Interviewer: How does an antibody grip a surface where acidic side chains, which need water or polar partners, lie beside nonpolar patches on exposed strands? That is the problem at this site on the damage-inducible protein DinB from Bacteroidota.

The target sequence is: MKPFFQDIFKYHHHFNQQLADLFIAEKKRISARTIPLFSHIVNAHQIWNSRILDLTPFGVHQIHTLDNCKEIDRTNLADTLHVLADFALDTPISYKNSKGDAFVNSVQEILFHVANHSTHHKGQLISDLRQQGIEPPVTDYIFYKR

The starting antibody Fv is: VH: QVQLQESGPGLVKPSETLSLTCTVSGFSVSGAVLHWVRQAPGKGLEWLGVIRLYNSTNYNTPFTSRLTISVDTSKNQFSLKLSSVTAADTAVYYCAREENKAFDHWGQGTLVTVSS VL: EIVLTQSPDFQSVTPKEKVTITCRASQSVVYLLHWYQQKPDQSPKLLIKHASTLESGIPSRFSGSGSGTDFTLTINSLEAEDAATYYCQQNFDKIYTFGQGTKLEIK

Here is the predicted structure of the unmutated complex.
Amino acid sequence: MKPFFQDIFKYHHHFNQQLADLFIAEKKRISARTIPLFSHIVNAHQIWNSRILDLTPFGVHQIHTLDNCKEIDRTNLADTLHVLADFALDTPISYKNSKGDAFVNSVQEILFHVANHSTHHKGQLISDLRQQGIEPPVTDYIFYKR
Amino acid sequence: QVQLQESGPGLVKPSETLSLTCTVSGFSVSGAVLHWVRQAPGKGLEWLGVIRLYNSTNYNTPFTSRLTISVDTSKNQFSLKLSSVTAADTAVYYCAREENKAFDHWGQGTLVTVSS
Amino acid sequence: EIVLTQSPDFQSVTPKEKVTITCRASQSVVYLLHWYQQKPDQSPKLLIKHASTLESGIPSRFSGSGSGTDFTLTINSLEAEDAATYYCQQNFDKIYTFGQGTKLEIK
Repeated sequence: MKPFFQDIFKYHHHFNQQLADLFIAEKKRISARTIPLFSHIVNAHQIWNSRILDLTPFGVHQIHTLDNCKEIDRTNLADTLHVLADFALDTPISYKNSKGDAFVNSVQEILFHVANHSTHHKGQLISDLRQQGIEPPVTDYIFYKR
Repeated sequence: QVQLQESGPGLVKPSETLSLTCTVSGFSVSGAVLHWVRQAPGKGLEWLGVIRLYNSTNYNTPFTSRLTISVDTSKNQFSLKLSSVTAADTAVYYCAREENKAFDHWGQGTLVTVSS
Repeated sequence: EIVLTQSPDFQSVTPKEKVTITCRASQSVVYLLHWYQQKPDQSPKLLIKHASTLESGIPSRFSGSGSGTDFTLTINSLEAEDAATYYCQQNFDKIYTFGQGTKLEIK
């Protein structure tokens, strides 16, 4: 399971970098929500890494420049690889929501959530690119593995 | 063969700094979750603090101004410094590893007496 | 901080009896509650993690149950070697706490 998660997060990192470069190159043509959505992808990844590693989290809706998103994405991968090196996948992680409700989830559940959440919002970014007439990258995981 | 072993002076004078080292074998201190716990004679267990990845530390509230936990990766050791000690700091001091949110391995403990 | 209150503080027990020790948390720890055994002049030893998971190498006569705020350690058929002090511990919160301990002695 750990090598599979390493591969999945390297896959997301690859396309995060590629999408950021495309957004920078097409900055005048991307939709108004592109930067907020891309910021949200990297924020959610950082927040969940921070819960596991006891770091200071970003805001869910915090806005970053596209260049800063690239740097945050690199750090997010490095931190996730440290999680995979240092934690058993069944390790329970405690946290509270904004209302103060108490939760516990395994590292495995958290990492899957981050990967799944990233896929969901990348789908929105790809749809926005098509609506603006910009050719999106082919993000199918199986094609990345060829 | 995970092992932890405490070392340091058994006697410390009041107002001085208590300094202990935990030597670890069977795993690397780098990225490990490492704790100090103490037990005053005839009393219960008291959690002192933890050190984690990136030297992130959390200390028990009464010790936040006096306690420093640090790691030395080159020696595979981590350490405790407790400043301004009094007789109330007389205790057996344990180092422990946290794995999967539980203290799965403990050192054998070292008694530190604070006396003039 | 999360206070853990054990009951009883002390119990004198007969071999082969069932022994029950309780631990109550001042607020929910969900299931991040662990039990340790400490024999005289020895280091603590992990018995039960995550409320109910028996640690490898621990005899099956030990069991744990509970969630939220109320937890129980059970020794189904006490043996003489089980004379020890037992501690619960939580790490749901960033400040870890132990219960005050329960001492078991053999009659």

Designer: Every structure and outcome here is a computed prediction, untested by experiment. H: and L: mark the antibody's heavy and light chains, each numbered sequentially, and target residues have no prefix. Each mutant is compared with the parent, the best design so far.

Interviewer: H:Arg52, in CDR-H2, only grazes Asp54 in a target loop. How does H:R52Y fare against the parent?

Designer: It is predicted to fare far worse, with no reliable binding pose. Even with little direct contact, arginine's positive charge may matter near that carboxylate.

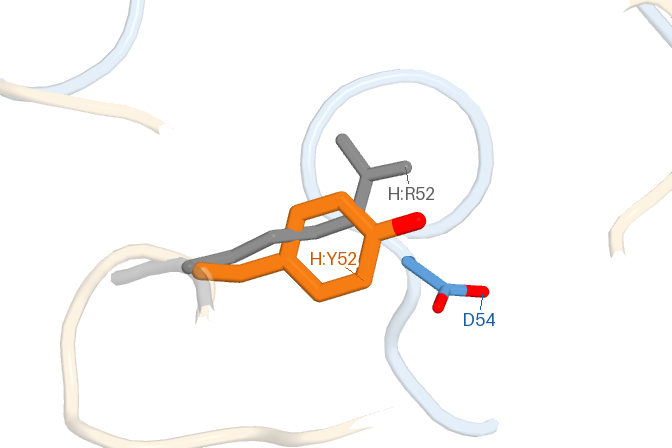
H:R52Y is overlaid on the parent's pose near Asp54, with the old side chain gray, the new one orange and target residues blue. Dashes in these pictures mark polar contacts in a single prediction; some don't hold up in repeat predictions, and the text doesn't count them.

Interviewer: L:Lys94, in CDR-L3, rests against Asp54 and forms a salt bridge with it. Would L:K94L be a step backward?

Designer: Yes, predicted binding worsens sharply, and no dependable pose emerges. Leucine cannot pair with a carboxylate, which probably contributes.

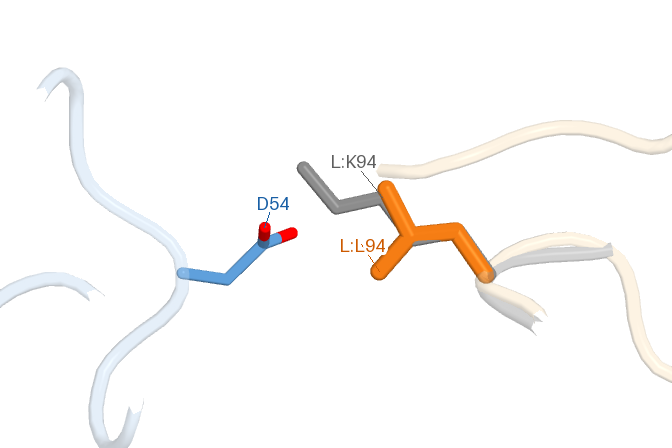
L:K94L is overlaid on the parent's pose beside Asp54.

Interviewer: Is L:K94F, which trades the same salt-bridging lysine for a ring, a gain-of-affinity change?

Designer: No, it greatly reduces predicted affinity, and the pose is again uncertain. Extra nonpolar bulk seems no substitute for a polar partner at Asp54.

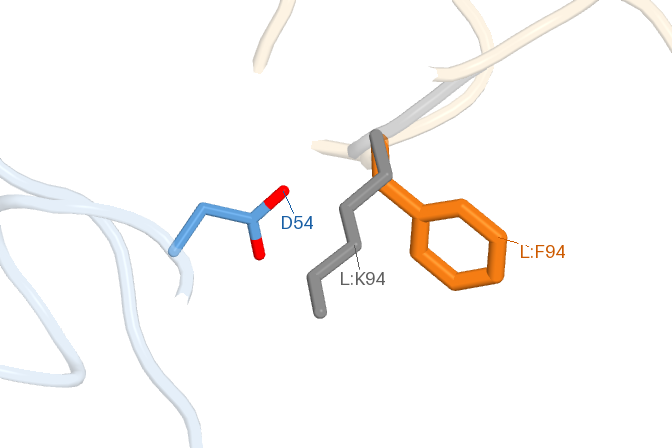
L:K94F is overlaid on the parent's pose beside Asp54.

Interviewer: H:Lys101, in CDR-H3, lies against Pro92 on a target strand. What is the net effect of H:K101L?

Designer: A large predicted loss, with no convincing pose. Leucine might seem suited to a proline ring, so that contact alone doesn't explain it.

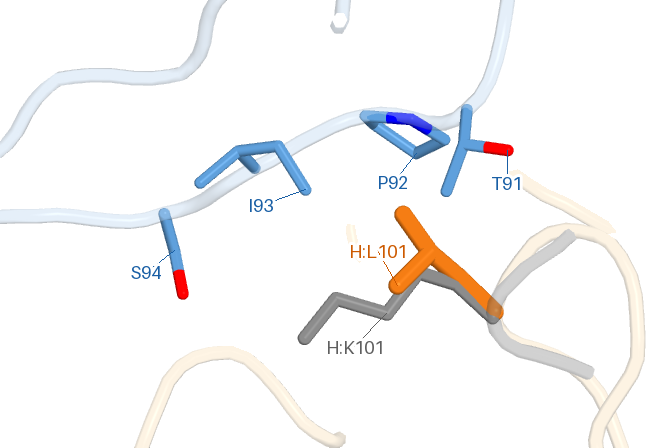
H:K101L is overlaid on the parent's pose near Thr91, Pro92, Ile93 and Ser94.

Interviewer: H:Leu53, in CDR-H2, touches the target's helical residues Leu53 and His82. Assume H:L53N is introduced. Is binding predicted to drop?

Designer: No, it is predicted to stay about level. Asparagine contacts Asp86 and hydrogen-bonds to it, and L:Gln27 gains a hydrogen bond to Lys96. However, H:Tyr54 loses its Leu55 contact and its hydrogen bond to Asp79. These may cancel out, and the parent keeps leucine.

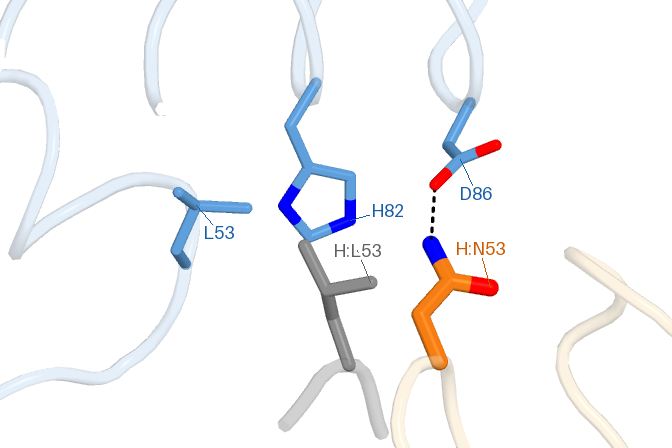
H:L53N is shown with the target's Leu53, His82 and Asp86.

Interviewer: H:Gly31, in CDR-H1, scarcely reaches Asp86, while L:Tyr31, in CDR-L1, lies against Pro92 and Val104. Would H:G31H/L:Y31I bind less well than the parent?

Designer: No, it is expected to bind better, and it becomes the parent. Histidine meets Asp86 with a hydrogen bond, while isoleucine keeps only the Val104 contact, a reasonable match of two aliphatic side chains. This mutant alone cannot say which change helps.

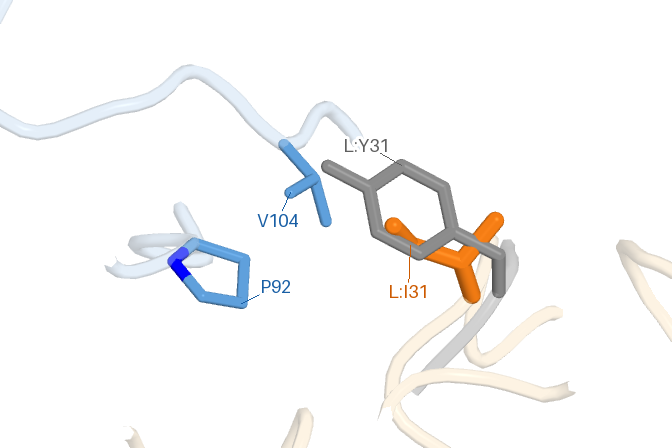
L:Y31I is shown with Pro92 and Val104.

Interviewer: L:Phe92, in CDR-L3, touches Ser94, Lys96, Ala102 and Val104, and its backbone hydrogen-bonds to Ser94. How does L:F92R fare?

Designer: Far worse in the prediction, with no trustworthy pose. Arginine probably covers this strand surface poorly, and it would bring positive charge near Lys96.

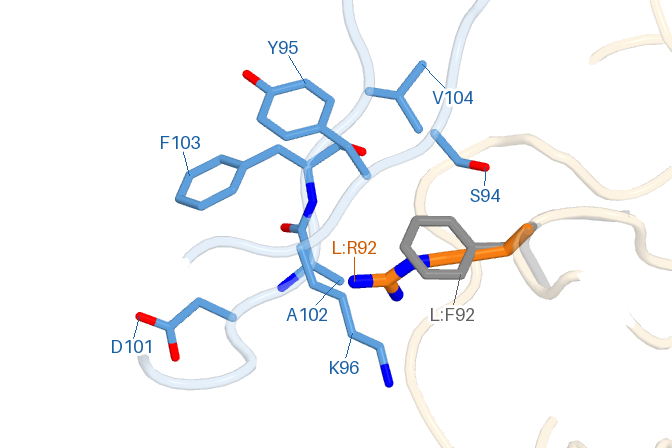
L:F92R is overlaid on the parent's pose near Ser94, Lys96, Ala102 and Val104.

Interviewer: L:Ser28, in CDR-L1, just brushes Ala102, and L:Lys94 pairs with Asp54. Would L:S28I/L:K94E be a step backward?

Designer: Yes, modelled binding worsens. Isoleucine still only brushes Ala102, glutamate finds no lasting contact, and H:Leu53 loses the target's Leu53. The missing salt bridge is the likelier cause, though the two changes aren't separated.

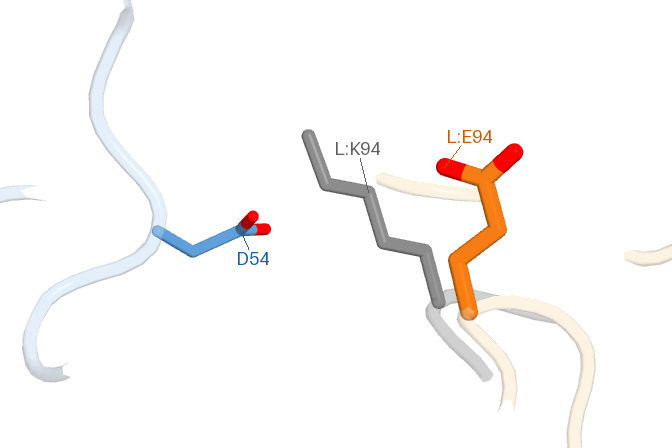
L:K94E is shown with Asp54.

Interviewer: Is H:K101R, replacing the lysine against Pro92 with another cation, a gain-of-affinity change?

Designer: No, predicted affinity falls steeply, and the pose is unresolved. Positive charge alone appears insufficient, so lysine's smaller tip may matter too.

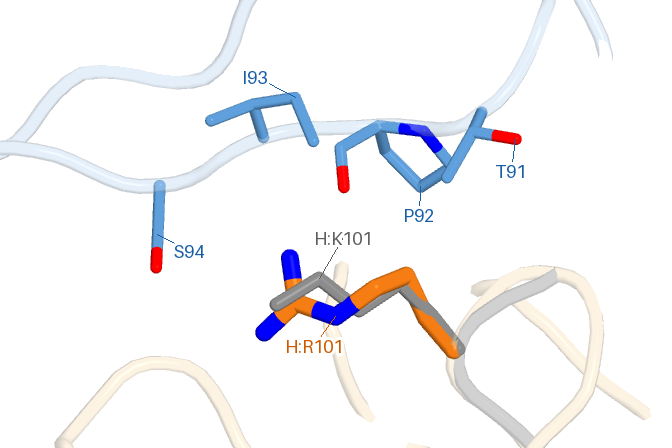
H:K101R is overlaid on the parent's pose near Thr91, Pro92, Ile93 and Ser94.

Interviewer: H:Asn100, in CDR-H3, hydrogen-bonds to Asp90 and Thr91. L:Val30, in CDR-L1, touches Ala102, Phe103 and Val104. What is the net effect of H:N100D/L:V30F?

Designer: A large loss in computed binding. Aspartate bonds to Thr91 and the Ala88 backbone but loses Asp90, and phenylalanine misses Phe103. H:His31 takes over contact with His82 from H:Leu53 and H:Tyr54, while H:Leu53 trades the target's Leu53 for Leu55. Repulsion from Asp90 or crowding by the ring could be responsible.

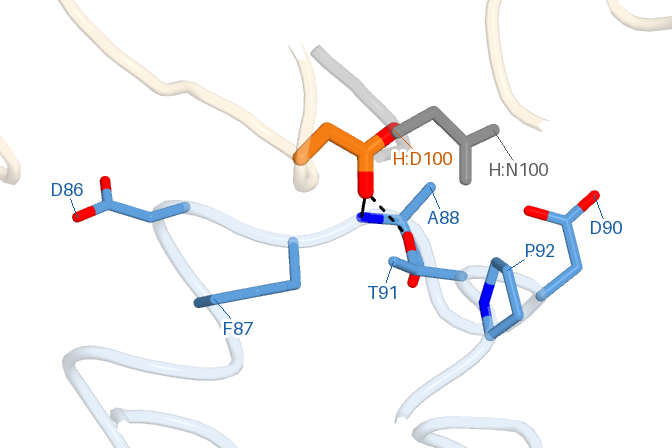
H:N100D is shown with Ala88, Asp90, Thr91 and their neighbors.

Interviewer: Assume H:K101M replaces the lysine beside Pro92. Is binding predicted to drop?

Designer: Yes, it is predicted to drop a long way, leaving no credible pose. Methionine is flexible and unbranched but uncharged. Taken with leucine and arginine, it suggests that this position needs both lysine's shape and its amine.

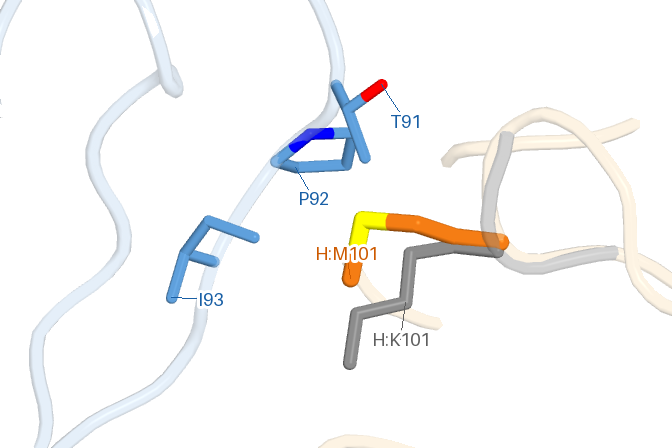
H:K101M is overlaid on the parent's pose near Thr91, Pro92 and Ile93.

Interviewer: L:F92M puts a flexible chain where the ring spans Ser94, Lys96, Ala102 and Val104. Would it bind less well?

Designer: Yes, less well by prediction. Methionine loses Val104 and the backbone bond to Ser94 but keeps the rest. The heavy chain's contacts also rearrange: H:Lys101 leaves Pro92 for the Ile52 backbone, for instance, and H:Tyr54 loses His82. A flat ring may seat CDR-L3 better.

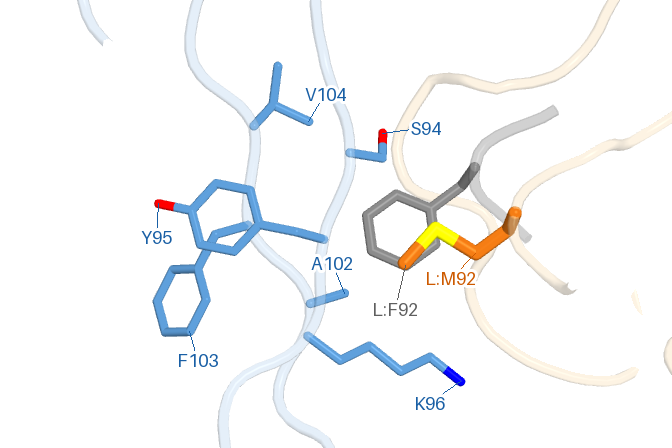
L:F92M is shown with Ser94, Lys96, Ala102 and Val104.

Interviewer: How does L:F92V fare, with a short branched side chain replacing that ring on the strands?

Designer: It is predicted to fare worse. Valine keeps the Ser94 contact and backbone bond but misses Lys96, Ala102 and Val104, and the heavy chain responds as it does with methionine. Being hydrophobic seems insufficient without phenylalanine's breadth.

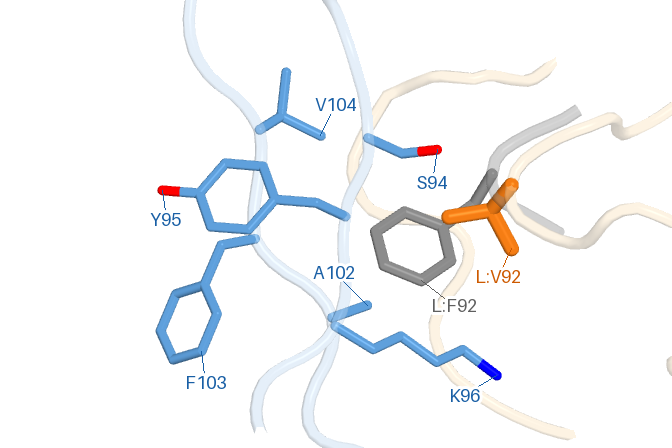
L:F92V is shown with Ser94, Lys96, Ala102 and Val104.

Interviewer: H:N100V/L:F92Y alters both the asparagine bonded to Asp90 and Thr91 and that same ring. Would it be a step backward?

Designer: Yes, a large one in predicted binding, with no secure pose. Valine's side chain cannot hydrogen-bond, and tyrosine adds a hydroxyl that needs room and a partner. Either or both could be at fault.

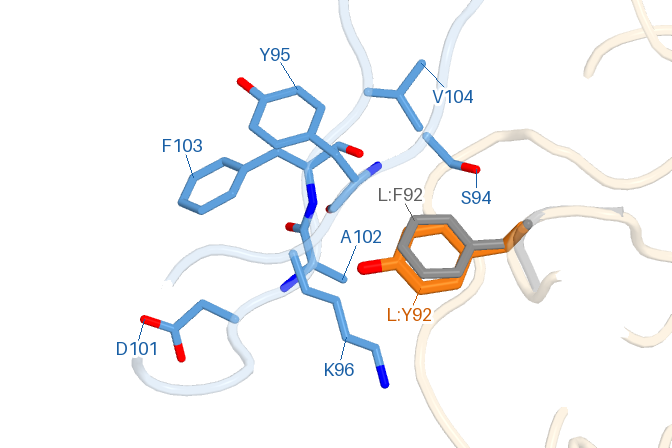
L:F92Y is overlaid on the parent's pose near Ser94, Lys96, Ala102 and Val104.

Interviewer: H:His31 touches Asp86 and hydrogen-bonds to it. Is H:H31G, restoring the starting residue, a gain-of-affinity change?

Designer: Yes, predicted affinity improves, and this becomes the parent. Glycine hardly reaches Asp86, so contacts don't explain the gain, though its backbone freedom might suit the loop. Only L:Y31I now differs from the start, which credits the earlier improvement to isoleucine.

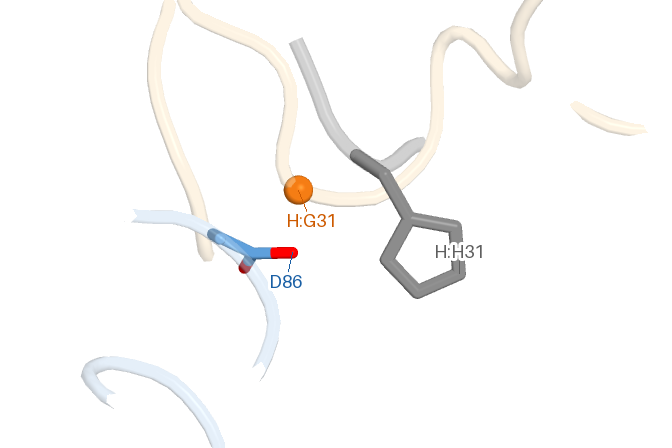
H:H31G is shown with Asp86.

Interviewer: In this parent, H:Arg52 lies against Asp54 and forms a salt bridge. What is the net effect of H:R52L?

Designer: A large predicted loss. Leucine makes no stable target contact, and the antibody shifts. H:Leu53 loses the target's Leu53 and His82, and H:Tyr54 no longer rests against Asp79. As with tyrosine, removing a cation beside Asp54 is the likely cost.

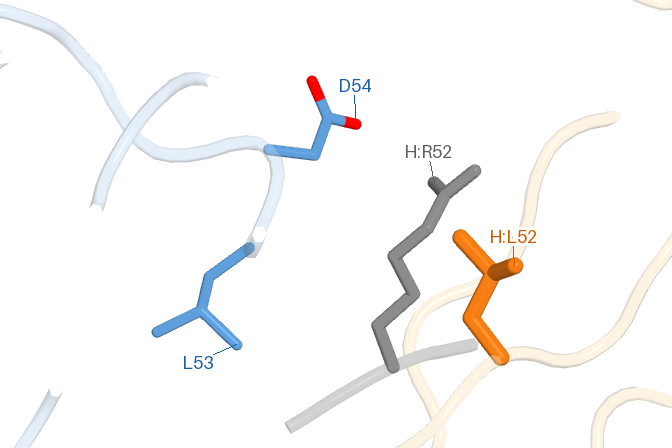
H:R52L is shown with the target's Leu53 and Asp54.

Interviewer: L:Leu32, in CDR-L1, touches Pro92, Ser94 and Val104. Assume L:L32A is introduced. Is binding predicted to drop?

Designer: No, it is predicted to rise, and the change is kept. Alanine only skims Ser94, but the antibody repositions. The H:Gly31 backbone gains a hydrogen bond to His82, and H:Asn100 swaps its Asp90 bond for one to the Ala88 backbone. Meanwhile, H:Leu53 loses the target's Leu53, H:Lys101 leaves Pro92, and H:Glu98 approaches the like-charged Asp54. A smaller side chain may let the whole interface settle better, though these mixed contacts don't establish that.

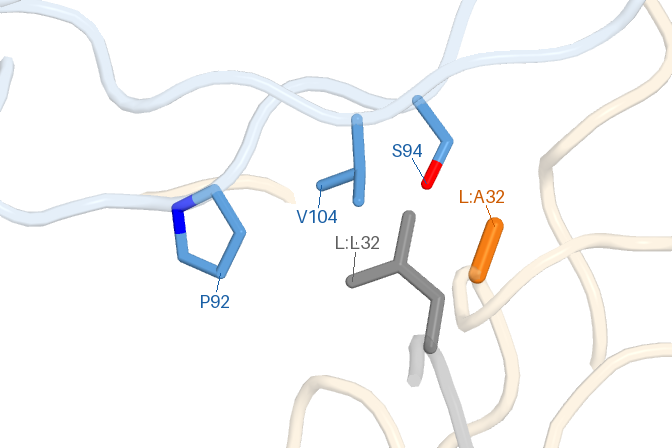
L:L32A is shown with Pro92, Ser94 and Val104.

Interviewer: Which design ranks highest overall?

Designer: The one carrying L:Y31I/L:L32A, which is predicted to bind far better than the start and has a confidently modelled interface.

Its sequence is: VH: QVQLQESGPGLVKPSETLSLTCTVSGFSVSGAVLHWVRQAPGKGLEWLGVIRLYNSTNYNTPFTSRLTISVDTSKNQFSLKLSSVTAADTAVYYCAREENKAFDHWGQGTLVTVSS VL: EIVLTQSPDFQSVTPKEKVTITCRASQSVVIALHWYQQKPDQSPKLLIKHASTLESGIPSRFSGSGSGTDFTLTINSLEAEDAATYYCQQNFDKIYTFGQGTKLEIK

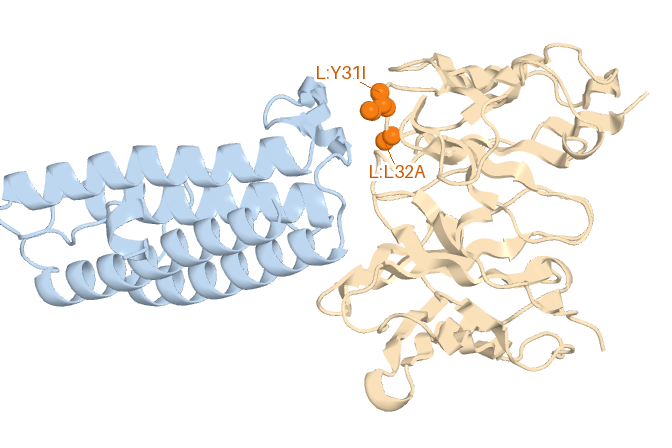
The whole final complex shows the target in pale blue, the binder in pale orange and the side chains that differ from the start as orange spheres.

Interviewer: What does this target want from a binder?

Designer: The predictions favor positive charge around Asp54, which forms salt bridges with H:Arg52 and H:Lys101 in the final model. That lysine also bonds to the Ile52 backbone and lies against Phe87 and Ile93, which may explain why it is hard to replace. L:Lys94 is favored too, although its salt bridge is not among the final contacts.

Elsewhere, H:Asn100 offers a neutral amide to Ala88 and Thr91, though its changes never come alone. H:Tyr54 bonds to Asp79, glycine is preferred to histidine at H:31, and H:53 accepts leucine or asparagine.

On the strands, the predictions favor the aromatic L:Phe92 against Ser94, Tyr95 and Lys96, the aliphatic L:Val30 and L:Ile31 near Val104, and a small alanine at L:32. They argue against hydrophobic replacements for the basic residues, arginine at H:101, and giving up the ring at L:92. They also caution against choosing a side chain simply because it touches more of the target.